# Mutating a nanobody against a Chloroflexota protein

The target was the pyridoxamine 5'-phosphate oxidase N-terminal domain-containing protein from a Chloroflexota bacterium.

Target sequence: MTPEERESFLREHRLAVVGVERKHAPPQLSPVYYVMDGDDLLISTTATRAKAKVIRHDARVSVCVLGEQEPFPYLTVYGRGRIEVDGAVDVMMRIGEAMTGNPLPESMRPAIEERAKAEQRVVLRVTPESFFP

Starting nanobody, numbered sequentially along the chain: QVQLQESGGGLVQSGGSLRLSCAASRNDPIFLIMGWYRQAPGNQRELVASIALTGLISYVDSVKGRFTISRDIAENTVYLQMNSLNPEDTAVYYCKGLAIDGPAMIFYWGKGTQVTVSS

The predicted pose of the binder on its target:
Amino acid sequence: MTPEERESFLREHRLAVVGVERKHAPPQLSPVYYVMDGDDLLISTTATRAKAKVIRHDARVSVCVLGEQEPFPYLTVYGRGRIEVDGAVDVMMRIGEAMTGNPLPESMRPAIEERAKAEQRVVLRVTPESFFP
Amino acid sequence: QVQLQESGGGLVQSGGSLRLSCAASRNDPIFLIMGWYRQAPGNQRELVASIALTGLISYVDSVKGRFTISRDIAENTVYLQMNSLNPEDTAVYYCKGLAIDGPAMIFYWGKGTQVTVSS
Repeated sequence: MTPEERESFLREHRLAVVGVERKHAPPQLSPVYYVMDGDDLLISTTATRAKAKVIRHDARVSVCVLGEQEPFPYLTVYGRGRIEVDGAVDVMMRIGEAMTGNPLPESMRPAIEERAKAEQRVVLRVTPESFFP
Repeated sequence: QVQLQESGGGLVQSGGSLRLSCAASRNDPIFLIMGWYRQAPGNQRELVASIALTGLISYVDSVKGRFTISRDIAENTVYLQMNSLNPEDTAVYYCKGLAIDGPAMIFYWGKGTQVTVSS
């Protein structure tokens, strides 16, 4: 896969599986939706304080981006994650646009802000370092 | 392990309708994609319809407008409403899912259910 094909794949998809390292167990896998910010992947997550603690101890993350149609192609992004406490509302709105194909109305922002607060949403930013394939 | 169980197959006259269901034996796996495949005698198994966790739906051209896939995410169940059936739809219909099951991502297949459309 060329760098251009990788970039196109990342922009065309939105469903992924994030793997984070655990000291004494196999990696934790969770399904996520993401959007791109330059070269970085942004994920709005309801991740518990446990996920944030895992990333602070070991910032390595894997993001397996999935094609949603047969034959279900994939691209695994290996990189480093960090938790950003701001920006979750904007990421949630951008994910909504990716899911529906249309920008969400700004009139929905107050409801999304309330949801983000209630769920303690944060942004997981993943900076890519390598890819497979 | 997870078992996928199809139901709702049978014999129906041309022009008729059937509704297939496929349920997972456990609700704790997260199914990223569920779908229906079919295999007629002498042919390879082919995709009929798929539905992703995002809600993205795909159909093979021969069933567009006649078949509708849907799912109940909480019950790990996928459905196929088949309308305007014709004899060319006669096949064994298989449920397939791609799931996160603990630390693994696994494809699961059902055992199949026979659909027979008489002229």

All structures and outcomes described here were computed, and none was measured in an experiment.

## Variant 1: L32F

L32F, in CDR1, was predicted to bind more weakly than the starting design, which remained the running best. The binder's Leu32 had rested against Leu66 on a target strand, whereas the variant could not be placed reliably on the target. Both side chains are hydrophobic, so the ring's size or shape may have been the difficulty.

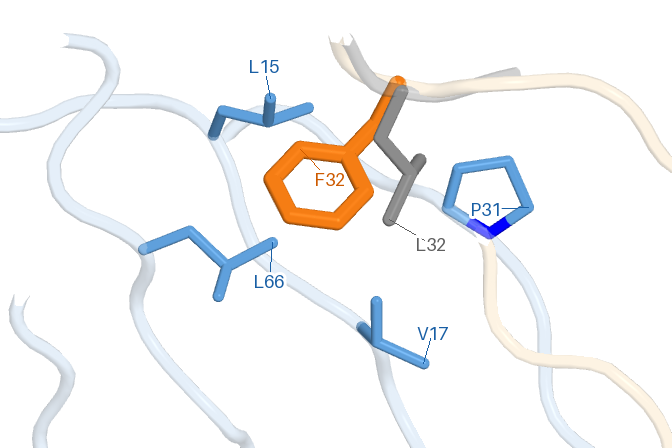
L32F overlaid on the earlier pose, with the old side chain in gray, the new one in orange and target residues Leu15, Val17, Pro31 and Leu66 in blue. Each close-up shows one of several predicted models, with close polar atoms joined by dashes; the description keeps to bonds found in a majority of the models.

## Variant 2: P103M

P103M, in CDR3, came out behind in the prediction. The binder's Pro103 had touched Pro26 in a target loop, and with methionine the binding geometry became uncertain. Proline restricts the backbone, so a flexible replacement may have loosened CDR3.

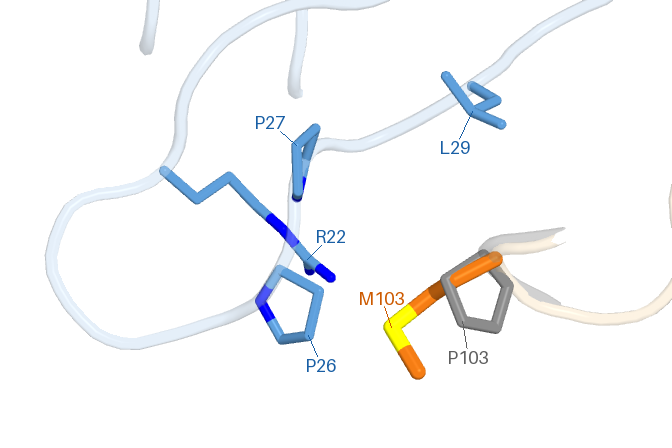
P103M with target residues Arg22, Pro26, Pro27 and Leu29.

## Variant 3: P103E

P103E was also a predicted loss. The proline's contact with target Pro26 gave way to a poorly defined complex. Since a charged and a nonpolar replacement both fell behind, the likeliest common cause was the removal of proline itself.

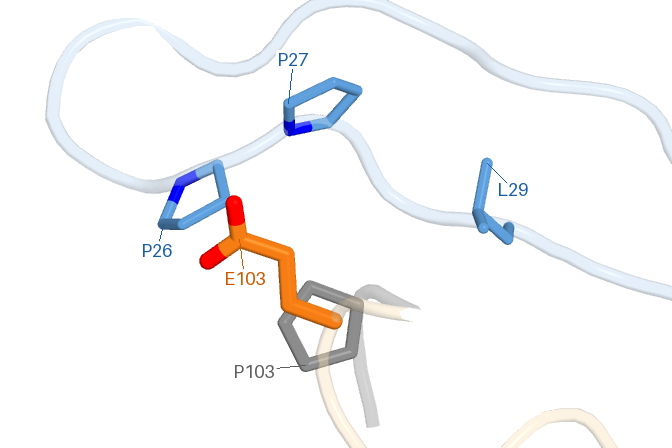
P103E overlaid on the earlier pose, beside target Pro26, Pro27 and Leu29.

## Variant 4: L56R

L56R, in CDR2, was predicted to diminish binding. The binder's Leu56 had lain against Glu68 and Gln69 in a target loop, but arginine yielded no dependable arrangement. A nearby glutamate was not enough to favor a positive charge, perhaps because this position served mainly to cover the nonpolar portions of those target side chains.

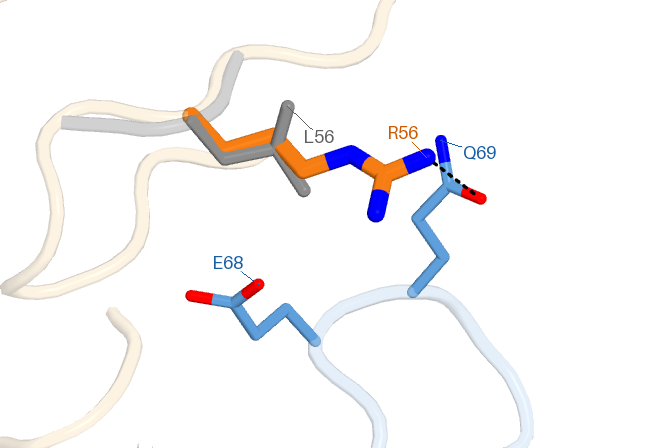
L56R with target Glu68 and Gln69.

## Variant 5: I100W

The CDR3 variant I100W was expected to be a weaker binder. The binder's Ile100 had fitted against the target's strand residues Val17, Ser30 and Pro31. With tryptophan the model found no convincing fit, suggesting that the double ring was too large for this patch.

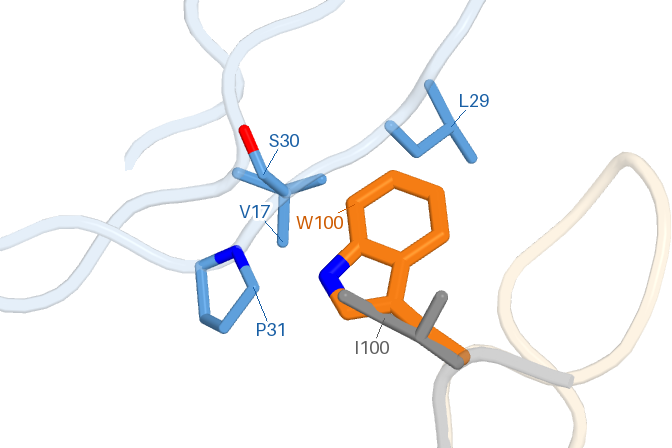
I100W overlaid on the earlier pose, near target Val17, Leu29, Ser30 and Pro31.

## Variant 6: A52S

A52S, in CDR2, was predicted to bind far more tightly and became the running best. The binder's Ala52 had simply packed against target Glu68. Serine preserved that contact and added a hydrogen bond to it, while the neighboring binder residue Leu53 gained a contact with target Leu15.

A carboxylate loses some surrounding water when an interface covers it. The new hydroxyl probably compensated by giving Glu68 a polar partner with very little added bulk.

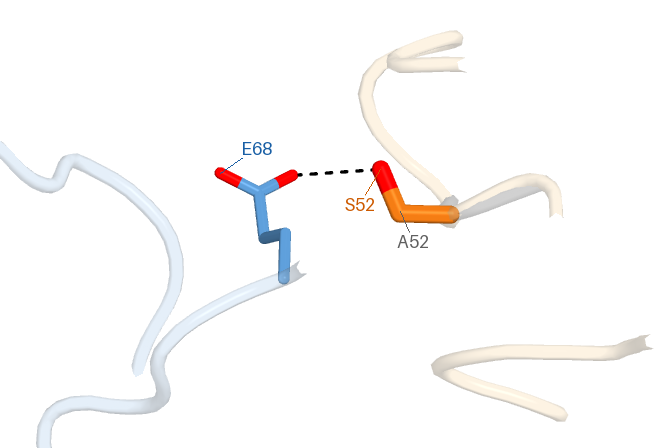
A52S with target Glu68.

## Variant 7: I33T

I33T, in CDR1, brought a large predicted loss against the new running best. The binder's Ile33 had touched both Leu66 and Phe72 of the target, and the threonine variant had no well-defined placement. Threonine is branched like isoleucine but shorter and more polar, which presumably suited those hydrophobic partners poorly.

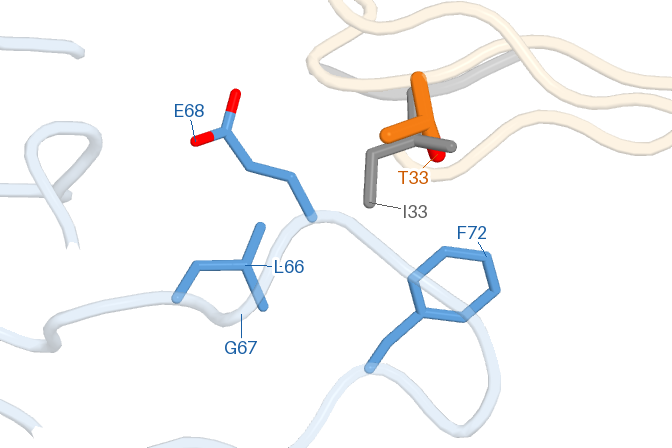
I33T overlaid on the earlier pose, with target Leu66, Gly67, Glu68 and Phe72.

## Variant 8: S58I

S58I, in CDR2, came out far behind in the prediction. The binder's Ser58 had formed a hydrogen bond with target Gln69, whereas isoleucine left the complex uncertain. Either the missing hydroxyl or the added nonpolar bulk beside a polar loop could have been responsible.

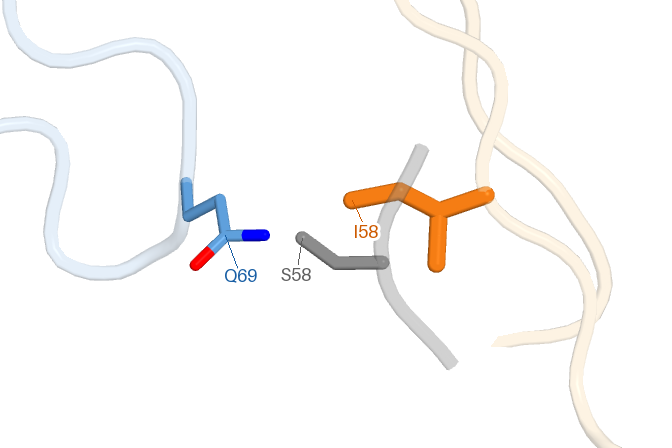
S58I with target Gln69.

## Variant 9: S52A and M105R

Together, S52A in CDR2 and M105R in CDR3 were predicted to diminish binding greatly. The binder's Ser52 had hydrogen-bonded to target Glu68 and its Met105 had touched target Val17, but the variant's contacts could not be trusted.

Reverting position 52 undid a large predicted gain and might alone have explained the result. Arginine beside a valine also seemed a poor match, but its effect was not isolated.

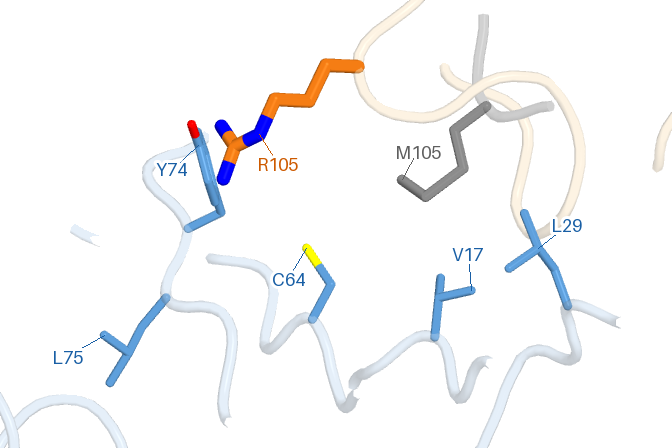
M105R overlaid on the earlier pose, among target Val17, Leu29, Cys64, Tyr74 and Leu75.

## Variant 10: T54S and L56F

The CDR2 pair T54S and L56F gave a predicted gain, and both joined A52S in the running best. The binder's Thr54 had packed against target Tyr33, Glu68 and Met99 and hydrogen-bonded to Glu68. Serine kept that bond and packed against target Arg14 and Tyr33. The binder's Phe56 covered target Glu68 and Gln69, as leucine had.

The ring may have offered a broader surface, or serine an easier fit, but neither mutation could be credited alone. The binder's Ser58 also lost its hydrogen bond to target Gln69, which suggested that S58I had suffered more from bulk than from losing that bond.

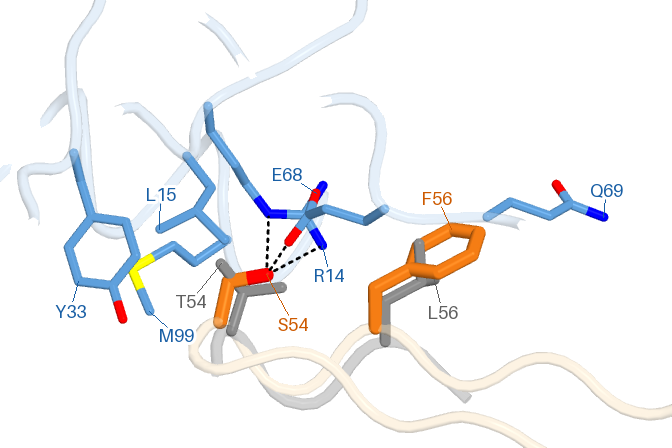
T54S and L56F with target Arg14, Tyr33, Glu68, Gln69 and Met99.

## Variant 11: S54W

The S54W variant was expected to be a much weaker binder. The binder's Ser54 had sat against target Arg14 and Tyr33 while bonding to Glu68, and tryptophan produced no credible complex. The site probably had room for a small hydroxyl-bearing residue but not for a large ring.

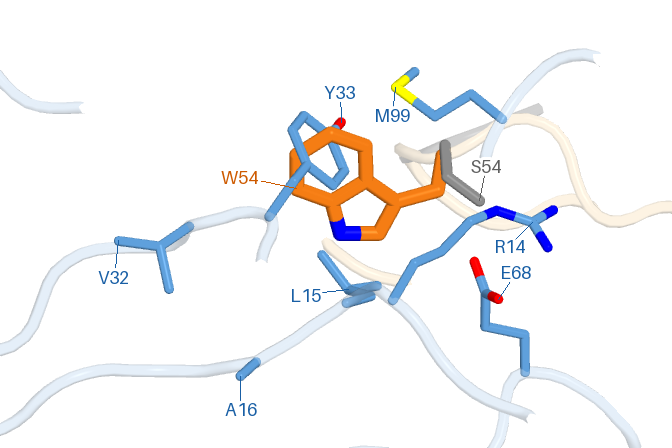
S54W overlaid on the earlier pose, near target Arg14, Tyr33, Glu68 and Met99.

## Variant 12: F56R

F56R was predicted to bind far more weakly. The binder's Phe56 had covered target Glu68 and Gln69. Arginine packed against target Arg14 and Glu68, formed a salt bridge with Glu68 and hydrogen-bonded to the backbone of Glu12. The binder's Ser58 even regained its bond to target Gln69.

However, the new positive charge lay close to that of target Arg14. Repulsion, the cost of shedding water and the loss of the ring may have outweighed the added bonds. As with L56R, the prediction preferred a hydrophobic side chain here.

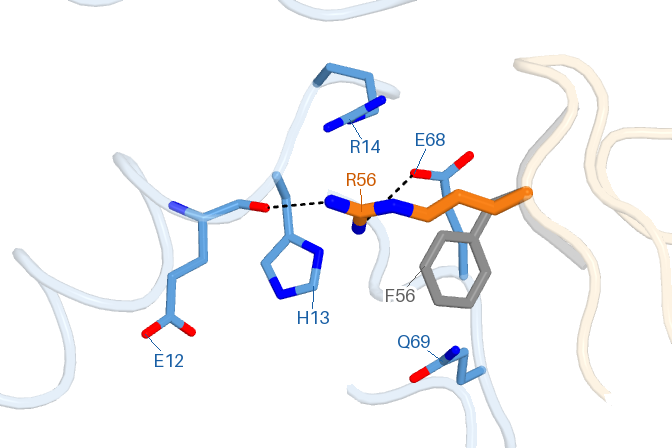
F56R with target Glu12, Arg14, Glu68 and Gln69.

## Variant 13: S54N and S58F

Combining S54N and S58F led to a large predicted loss. The binder's Ser54 had bonded to target Glu68 and touched Arg14 and Tyr33, while its Ser58 only grazed target Gln69. The variant's position on the target was unresolved. Both mutations enlarged small residues, so crowding was plausible, though it could not be assigned to either one.

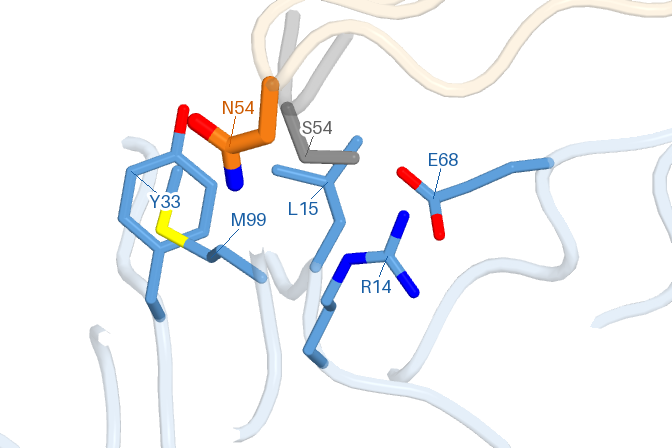
S54N overlaid on the earlier pose, with target Arg14, Tyr33, Glu68 and Met99.

## Variant 14: I100L

I100L fell far behind in the prediction. Leucine retained the isoleucine's contacts with target Val17, Ser30 and Pro31 and added Leu29. Elsewhere, the binder's Leu32 lost contact with target Leu15, and its Ser54 with target Arg14.

The different branching may have shifted the nanobody, but these modest contact changes did not explain so large a loss.

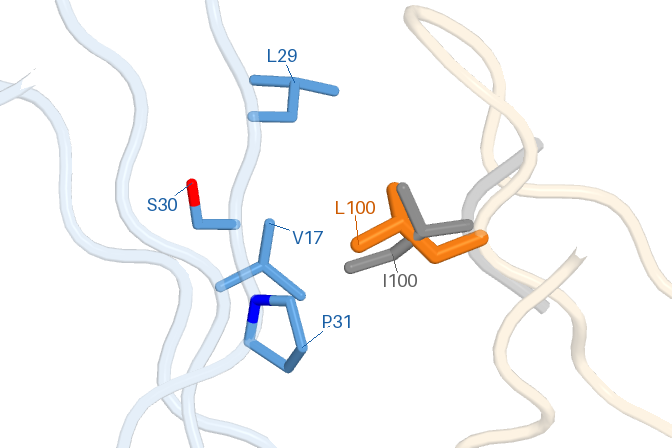
I100L with target Val17, Leu29, Ser30 and Pro31.

## Variant 15: F107W

F107W, in CDR3, was predicted to boost binding and was carried into the running best. The binder's Phe107 had made no consistent contact, whereas tryptophan reached Phe72 in a target loop. The binder's Ile100 also gained a contact with target Leu29, while its Ser54 lost the one with target Arg14.

The larger ring probably closed a gap to an aromatic partner. By contrast, the tryptophans at binder positions 54 and 100 had replaced residues already in contact with the target.

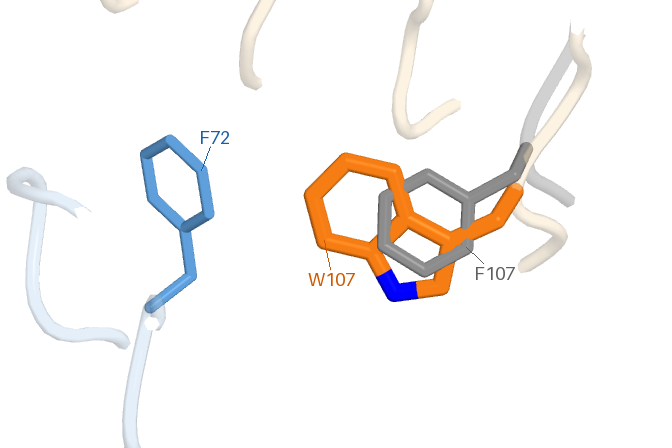
F107W with target Phe72.

## Variant 16: L32K

L32K was predicted to weaken binding sharply. In the running best, the binder's Leu32 lay against target Val17 and Leu66, and lysine left no reliable binding mode. Burying a charge on that hydrophobic surface was probably costly. Taken with L32F, this pointed to a preference for a medium-sized aliphatic residue.

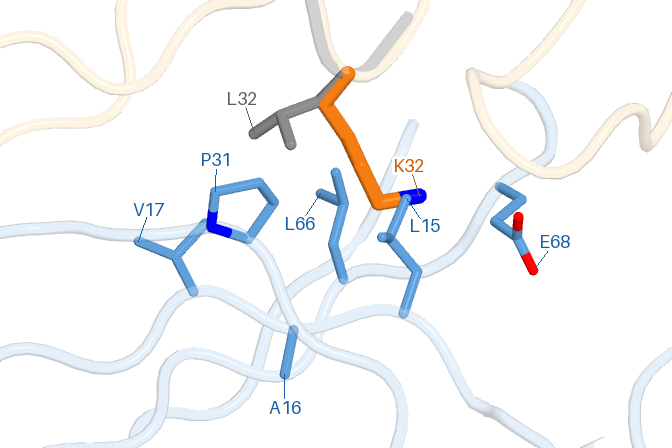
L32K overlaid on the earlier pose, near target Leu15, Val17, Leu66 and Glu68.

## Variant 17: S50R

The CDR2 variant S50R was expected to be a far weaker binder. The binder's Ser50 had made only glancing contact with target Glu68 and Phe72, and with arginine the model did not settle on a clear complex. Light contact need not mean spare room, and the long side chain may have crowded this loop.

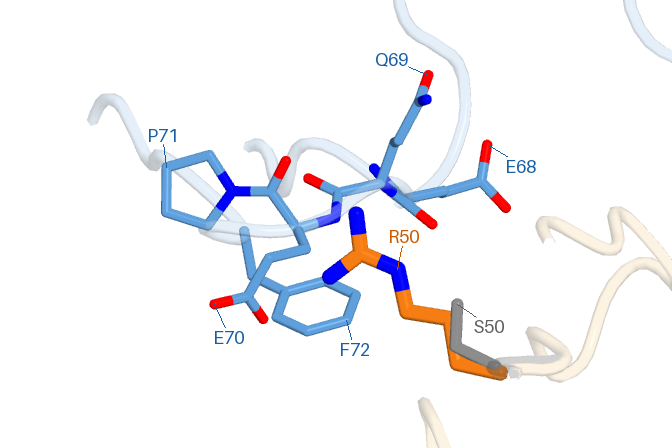
S50R overlaid on the earlier pose, beside target Glu68, Gln69, Glu70 and Phe72.

## Variant 18: P103F

P103F came out behind in the prediction and was not kept. Phenylalanine still touched target Pro26, as proline had, but the binder's Ile100 lost its contact with target Leu29. Three different replacements had now given predicted losses, consistent with proline shaping CDR3 as well as touching the target.

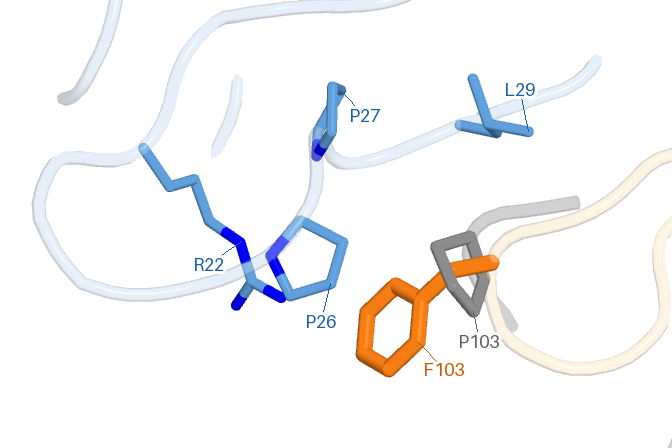
P103F with target Arg22, Pro26, Pro27 and Leu29.

## The final design

The overall best design carried A52S, T54S, L56F and F107W. It was predicted to bind far more tightly than the starting nanobody, and its interface was modelled with confidence.

Final sequence: QVQLQESGGGLVQSGGSLRLSCAASRNDPIFLIMGWYRQAPGNQRELVASISLSGFISYVDSVKGRFTISRDIAENTVYLQMNSLNPEDTAVYYCKGLAIDGPAMIWYWGKGTQVTVSS

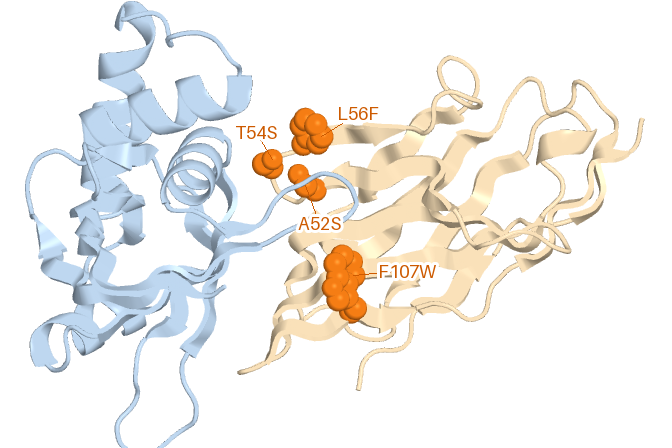
The final complex, with the target in pale blue, the binder in pale orange and the side chains changed by A52S, T54S, L56F and F107W as orange spheres.

## What this target wanted from a binder

Around the target's Glu68, the predictions favored small hydrogen-bond donors at binder positions 52 and 54, with Ser52 giving the clearest single gain. They also favored a hydrophobic residue at binder position 56 and serine over the bulkier alternatives at 50 and 58. The binder's framework residues Tyr37 and Leu47 met target Glu70, although neither was varied.

On the target's strands, the predictions favored closely fitting aliphatic side chains: binder Leu32 against target Val17 and Leu66, and binder Ile100 against target Val17 and Leu29 through Pro31. The binder's Ile30, Leu53, Leu98 and Met105 added packing but were not tested individually. At the target's loops, Phe72 was best served by the binder's Ile33 and Trp107, and Pro26 by the binder's Pro103.

The predictions disfavored charged or polar residues at the hydrophobic contacts, arginine near the acidic loop, extra bulk at the small CDR2 positions, and changes of shape at binder positions 32, 100 and 103. Added size was most clearly favored where it reached a hydrophobic partner that the old side chain had missed.